# Reading the interface of a minibinder and a universal stress protein

The target is a universal stress protein from an unclassified Halobaculum: MEYLVAVDGSSDSDPAVRHAGRLAAATDGRVWVVHAVTPREYAAACSPAPTDDSRSPDIETAAARGETAVSEAAARLRGDGVTVPDTHLLYGEPTETIPTFARERADEIVVGHRGQSSASDRVLGSVAVGLLDRTDVPVTVVG

The starting binder has 71 residues: SSRVIKMVLKMLARAYEQMLSGPPVEFGESFREMLGGDERADKIIRILEEGKREGRSKKEVMKEVEKILQQ

Backbone model:
Amino acid sequence: MEYLVAVDGSSDSDPAVRHAGRLAAATDGRVWVVHAVTPREYAAACSPAPTDDSRSPDIETAAARGETAVSEAAARLRGDGVTVPDTHLLYGEPTETIPTFARERADEIVVGHRGQSSASDRVLGSVAVGLLDRTDVPVTVVG
Amino acid sequence: SSRVIKMVLKMLARAYEQMLSGPPVEFGESFREMLGGDERADKIIRILEEGKREGRSKKEVMKEVEKILQQ
């Protein structure tokens, strides 16, 4: 069984990563770890936010955060004995790129649900909702 | 603008590095629009794919891509 887990560059993806790991362990399967880097994410990173502007956010910083996110998730899974064949950055909107990447590679897509830091927020994020409408690959929303 | 072009170039440079060591990189519709539409995006993707095939350095490939982006 081939599982694809999408991480968003924060610890909010931890439940999805753990769930994908349990599925892969139970099925003697593998986990692919991906992050979608969006044009909007880069535009926001370059906006002059009222923050420490001396570390001006740019495309290189946003991609590096994505690389760190996939690397850390892969290391956690591998530390648990799960086979992670590779990690990837997907360039574009997650609801377009994740289904395309999964179509020929994955039996199941695992994603976190939005708003995990607030226990009162039970609304599915736009990524989870968009995936349910855009892929024939089964989608598991964790959270 | 020059800032947007620099941001796009850094993203494409990262994508090129990934292409060299892994499976093909995919660019969605929103990213293609940011590059200036499908025709222009296809031209940029061809430059990246040819660069990989010919073993060209990241620096060399990005110079060609920059020319397309500056138009």
């Amino acid at each position: 069984m081939e599982y694809l887990v999408a991480v968003d560059g924060s610890s909010d993806s931890d439940p999805a990563v753990r769930h994908a790991g349990r599925l892969a362990a139970a099925t003697d399967g593998r986990v692919w770890v991906v992050h979608a880097v969006t044009p909007r994410e880069y535009a926001a990173a370059c906006s002059p936010a009222p923050t420490d502007d001396s570390r001006s956010p740019d495309i290189e910083t946003a991609a590096a955060r994505g690389e760190t996110a996939v690397s850390e998730a892969a290391a956690r899974l591998r530390g648990d004995g799960v086979t992670v064949p590779d990690t990837h950055l997907l360039y574009g909107e997650p609801t377009e790129t994740i289904p395309t990447f999964a179509r020929e590679r994955a039996d199941e897509i695992v994603v976190g649900h939005r708003g995990q830091s607030s226990a009162s927020d039970r609304v599915l994020g736009s990524v989870a909702v968009g995936l349910l409408d855009r892929t024939d690959v089964p989608v598991t929303v964790v959270g | 603008s020059s800032r947007v072009i620099k941001m796009v170039l850094k993203m494409l440079a990262r994508a090129y590095e990934q292409m060299l060591s892994g499976p093909p990189v995919e660019f969605g519709e929103s990213f293609r629009e940011m590059l200036g539409g499908d025709e222009r995006a296809d031209k940029i993707i061809r430059i990246l794919e040819e660069g990989k095939r010919e073993g060209r350095s990241k620096k060399e490939v990005m110079k060609e891509v920059e020319k397309i982006l500056q138009q």

The site includes a target strand running from D86 to Y91 and the helices around it, which carry Y42, E60, E67, E96 and F101. Nothing here is measured: a model predicts every structure and every change in binding.

All mutations are in the binder, and each variant is compared with the parent, the best design so far. The first parent has no reliable placement on the target.

## The binder's first helix, loop and strand

What is your call on M7L with A15W: keep, cut or indifferent? Cut, as predicted binding worsens. These mutations put a branched side chain and a large aromatic ring into the first helix. Neither parent nor variant docks convincingly, so no contacts explain the loss.

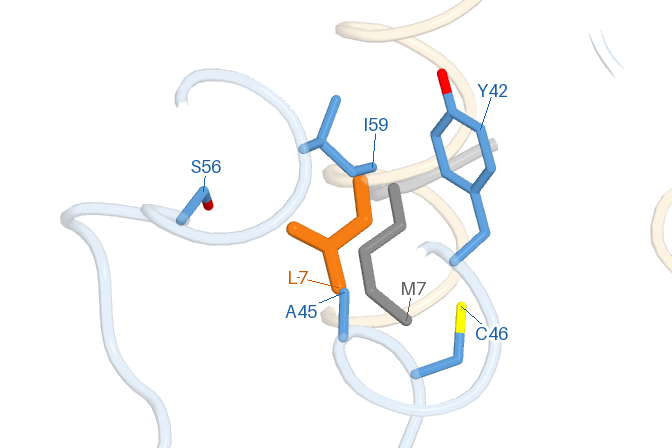
Binder M7L near target Y42, A45, C46 and I59, with the old side chain gray, the new one orange and target residues blue. Here and below, any dashes link polar atoms that lie close in one sampled model; the text goes by what most predictions agree on, which may be fewer bonds.

Does P23H reduce affinity for the target? Yes, predicted affinity falls. Histidine removes proline's constraint on the loop before the binder's strand, but the placement stays too uncertain to say why that might matter.

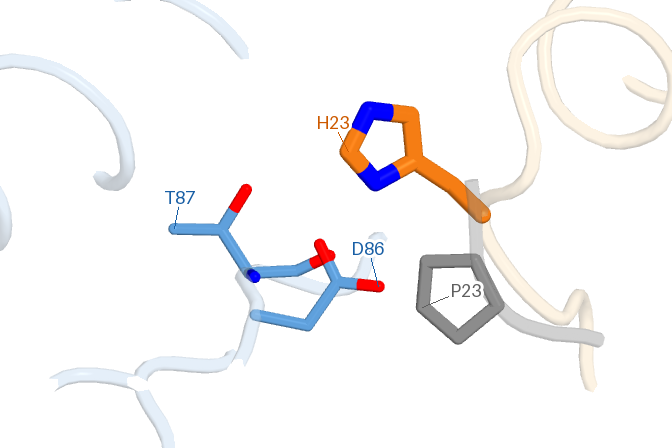
P23H near target D86 and T87, with the old binder laid onto the new pose.

Would K10S, V25Q and F27M together make the binder worse or better? Worse, the model says. The first helix loses a charge, and the strand loses a branched side chain and an aromatic one. There is still no dependable interface to interpret.

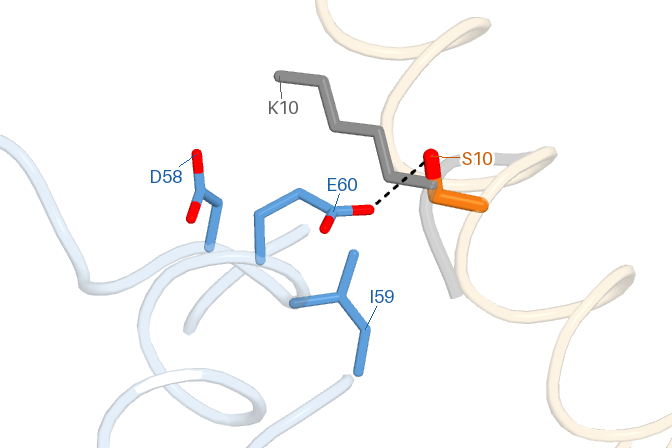
K10S near target D58, I59 and E60.

What is the likely effect of R14Y, E26G and F27W? A predicted loss in binding. Glycine generally destabilizes strands, but with three mutations and no settled pose, the cause remains open.

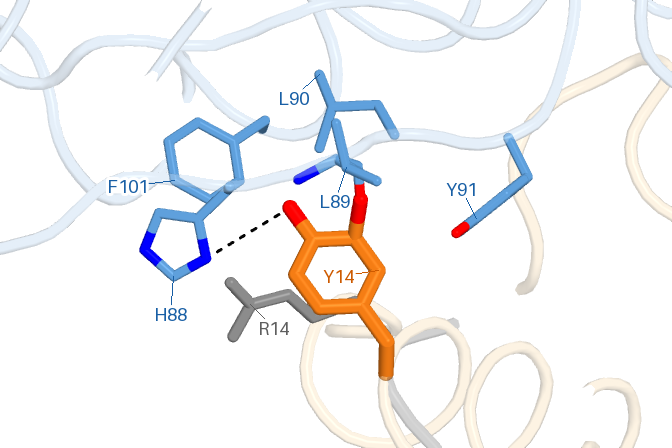
R14Y near target H88 to Y91 and F101, with the old binder laid onto the new pose.

How would E26L change the interaction? It is expected to strengthen it, and this variant becomes the parent. A credible pose appears, with binder L26 forming a backbone hydrogen bond to target Y91 and resting against T97, T100 and F101. Leucine plausibly suits this partly nonpolar patch in this arrangement.

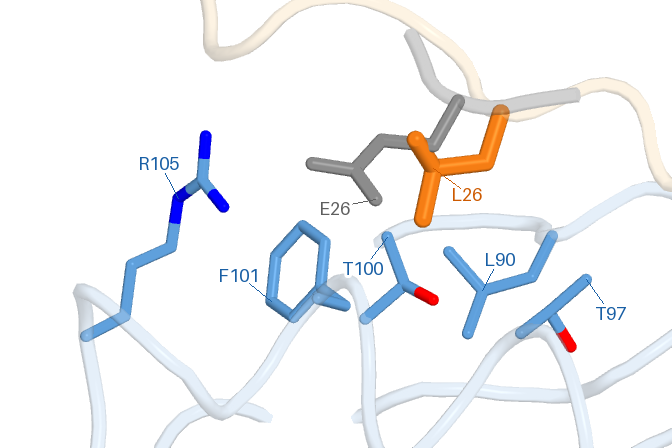
E26L among target L90, T97, T100, F101 and R105.

## Around target Y91 and the strand edge

Should R14K, A15M and F27L be kept or cut? Cut, since modelled binding weakens. In the parent, binder R14 lies against target A63 and forms a salt bridge with E67, while binder F27 leans on target Y91 and binder A15 only grazes it. The variant has no trustworthy pose, and any of the three mutations could be responsible.

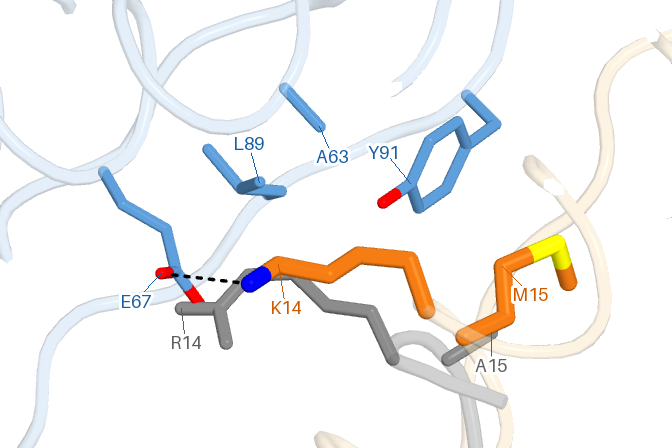
R14K and A15M near target A63, E67, L89 and Y91.

Do P23F and P24N lower affinity? Yes, predicted affinity drops sharply. Binder P23 sits against target H88 and F101 in the parent, and binder P24 just brushes target R105. Replacing both prolines may loosen this stretch too much, and the model no longer places the binder with confidence.

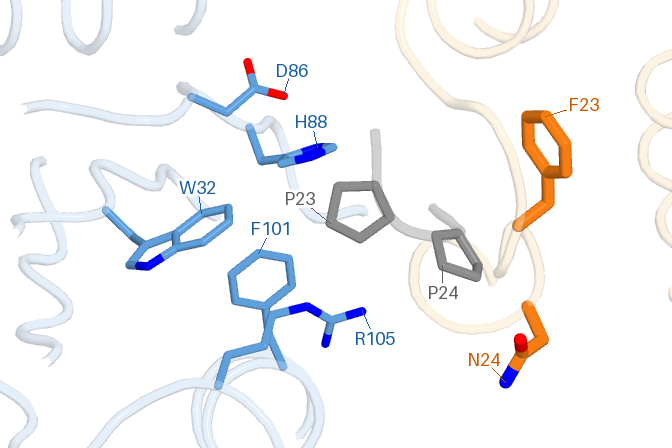
P23F and P24N near target D86, H88, F101 and R105, with the variant laid onto the parent's pose.

Would P23Q with F31Q leave the binder worse or better? Much worse, by prediction, and the pose becomes uncertain. Besides replacing the loop proline, this removes a second-helix ring that nestles against target Y42, Y91 and G92. Polar glutamine is probably a poor substitute there, though the two effects cannot be separated.

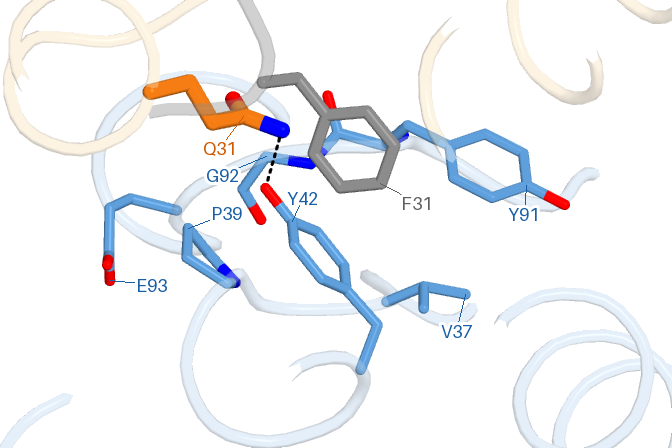
F31Q near target P39, Y42, Y91 and G92.

What should we expect from K10R, P24N and L26E? A large predicted gain, so all three carry forward. The pose shifts. Where proline hardly reached the target, binder N24 makes backbone hydrogen bonds with target T87 and L89. Binder E26 pairs its backbone with target L89 as well as Y91, lies against L90 and F101, and forms a salt bridge with R105. Binder R10 keeps the lysine's salt bridge to target E60.

Unlike proline, asparagine has a backbone NH to donate, which probably helps extend the strand pairing. Yet P24N also appears in the weaker variant with P23F, and E26 is present at the start, so the benefit seems to depend on the combination.

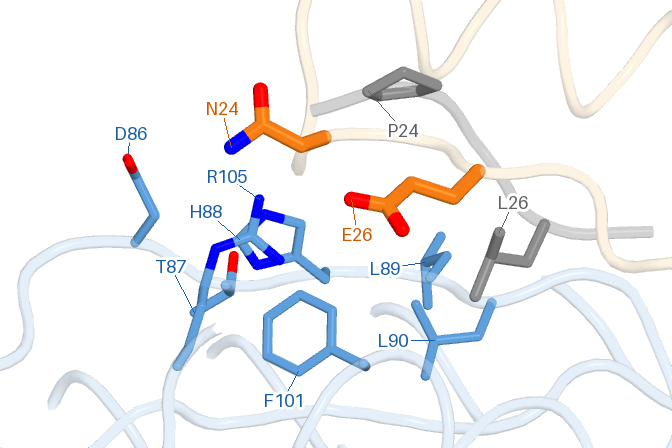
L26E and P24N along target D86 to L90, near F101 and R105.

## The helix contacts and the neighboring strand

How would M11K alter the interaction? It is predicted to weaken it greatly. Binder M11 fits among target P39, Y42 and Y91, whereas lysine retains only Y42 and the pose moves. A charged tip is probably unwelcome in this hydrophobic cluster.

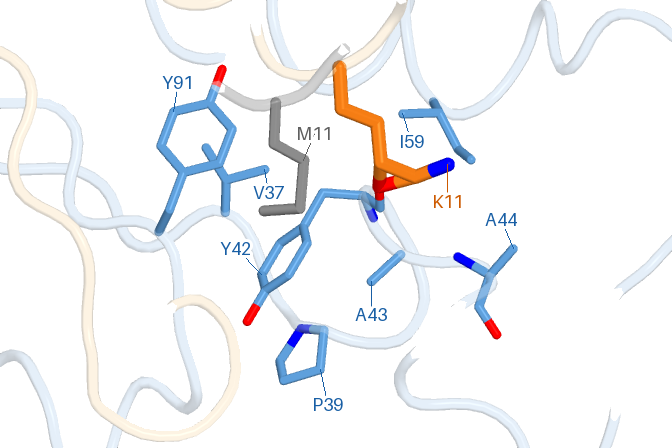
M11K near target P39, Y42, I59 and Y91.

Keep or cut M11K combined with Q18P and E54K? Cut, because computed binding declines. In a shifted pose, binder K11 trades the hydrophobic cluster for a salt bridge with target D58. Proline at 18 loses glutamine's hydrogen bonds to target E67 and Y91 and may distort the helix. Binder position 54 makes no lasting contact either way. The contacts do not show why the loss is smaller than with M11K alone.

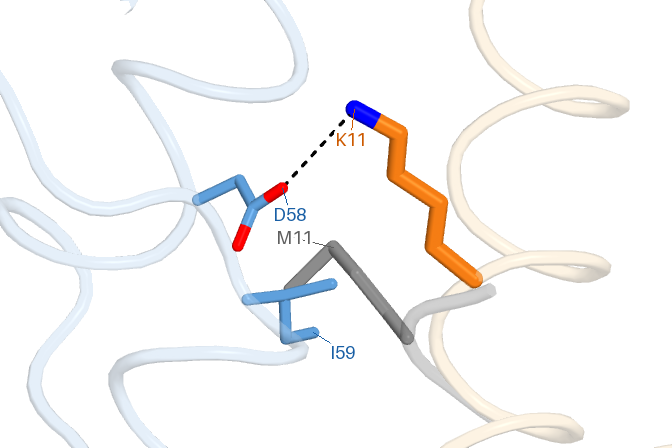
M11K near target D58 and I59, with the old binder laid onto the new pose.

Do M7K, E26R and F31L reduce affinity? Yes, the predicted fall is steep, and no reliable pose remains. In the parent, binder M7 touches target A43, binder F31 rests on target Y91, and binder E26 bridges to target R105. Arginine at 26 could repel R105, but the other mutations may also contribute.

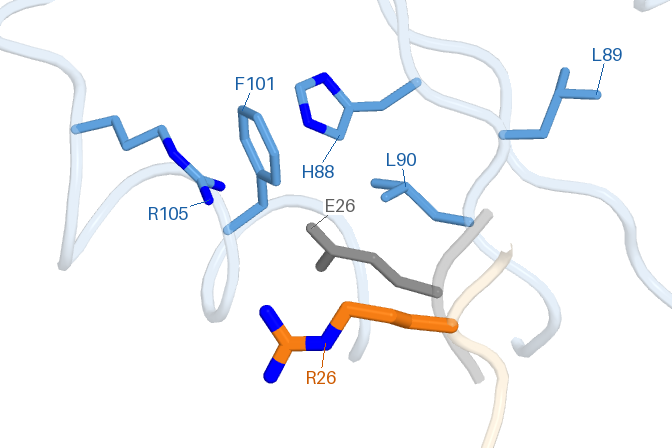
E26R near target L89, L90, F101 and R105, with the variant laid onto the parent's pose.

Would E29R with M34I make binding worse or better? Better, according to the model, and this is the new parent. Binder position 34 exchanges target P39 for Y42, A45 and C46, a nonpolar surface that plausibly suits isoleucine. Binder position 29 keeps its backbone hydrogen bond to target E96, and arginine may ease repulsion from that acid. Neither mutation is tested alone.

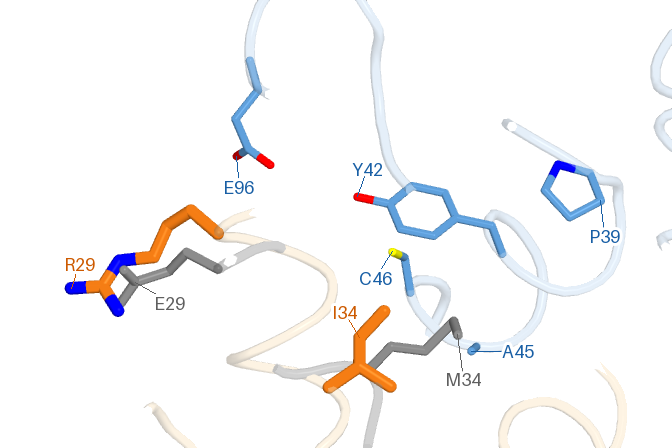
M34I and E29R near target P39, Y42, A45, C46 and E96.

What is the likely result of Q18F, E26S and S30Y? A large loss in predicted binding, with the placement now in doubt. Binder Q18 hydrogen bonds to target Y91 and the A63 backbone in the parent, which a phenyl ring cannot do. Serine at 26 has no charge for target R105, and tyrosine may be too bulky where binder S30 bonds to target E96.

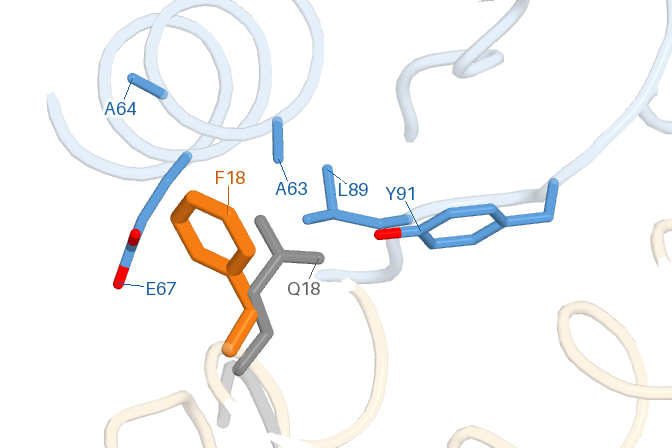
Q18F near target A63, E67, L89 and Y91, with the variant laid onto the parent's pose.

How would E26A affect the interaction? The model expects it to weaken greatly. Alanine keeps the backbone bonds to target L89 and Y91 and still touches F101, but loses the L90 contact and the R105 salt bridge. Strand pairing alone therefore seems insufficient. Given leucine's earlier gain, side-chain reach may matter along with charge.

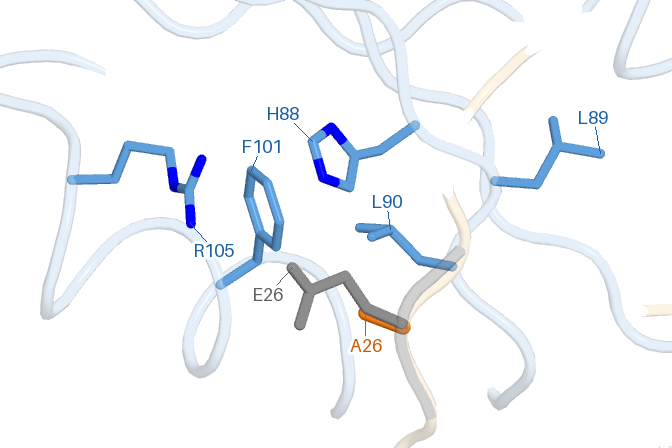
E26A near target L89, L90, F101 and R105.

What is your verdict on R14K with P23K? Cut, as predicted binding is far poorer. Binder R14 bridges target E60 and E67, and lysine keeps neither salt bridge despite its matching charge. Binder K23 gains a salt bridge to target E67 but gives up proline's contacts with V70, T87 and L89. Shape seems to count as well as charge.

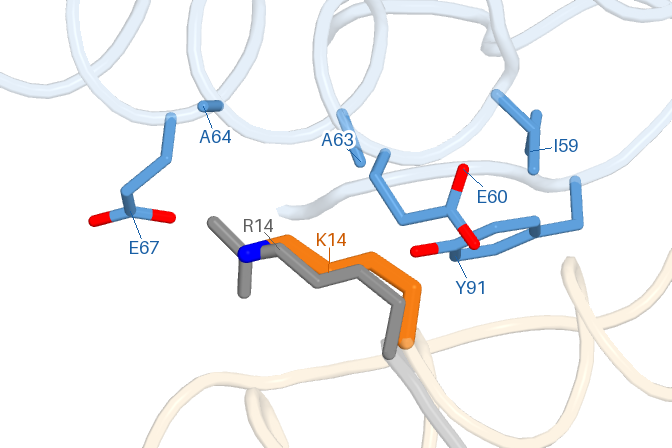
R14K near target I59, E60, A63 and E67.

Do S30T and I34E cost affinity? Yes, a great deal in the prediction. Threonine loses binder S30's hydrogen bonds to target E96, perhaps because its extra methyl crowds the spot. Glutamate at 34 no longer holds against target Y42, A45 and C46, as might be expected of a charge facing a nonpolar patch.

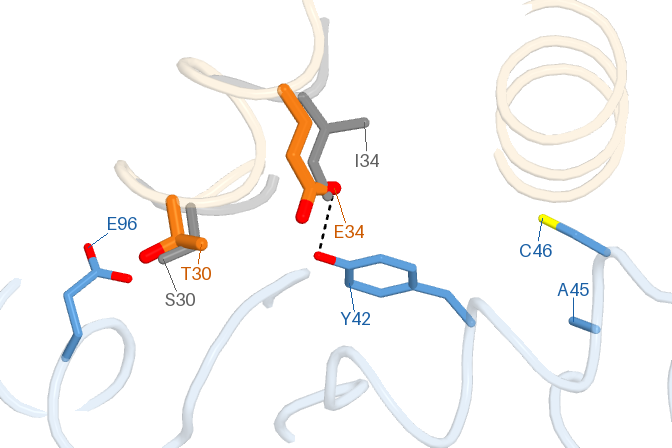
I34E and S30T near target Y42, A45, C46 and E96.

## What this target wants

The best design carries K10R, P24N, E29R and M34I. It has a confidently modelled interface and is predicted to bind far better than the start: SSRVIKMVLRMLARAYEQMLSGPNVEFGRSFREILGGDERADKIIRILEEGKREGRSKKEVMKEVEKILQQ

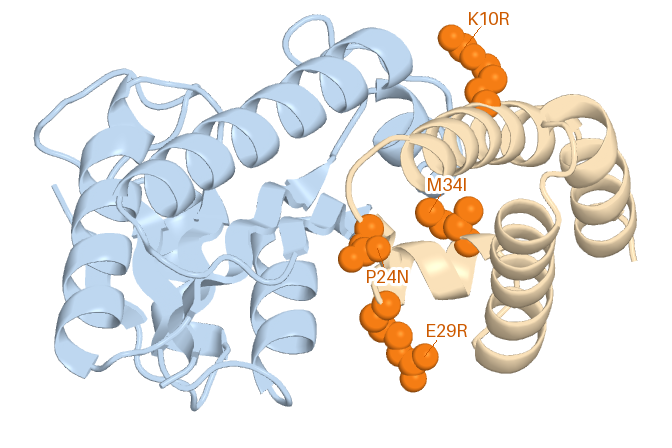
The final complex, with the target pale blue, the binder pale orange and side chains that differ from the start as orange spheres.

The predictions favor a binder strand whose N24, E26 and G28 pair through their backbones with target T87, L89 and Y91. In this pose, position 26 does best with a long acidic side chain reaching target L90 and R105, and proline stays at 23.

They also favor hydrophobic side chains at binder M11, F27, F31 and I34, covering target P39, Y42, A45, C46 and Y91. Around these, binder R10 meets target E41, R14 bridges target E60 and E67, Q18 hydrogen bonds to target A63 and Y91, and R29 and the small S30 bond to target E96.

The clearest things to avoid are lysine at binder position 11 and alanine at 26, each tested alone. On less direct evidence, the predictions also disfavor charge at 34, extra bulk at 30, and replacing R14, Q18, P23 or the rings at 27 and 31.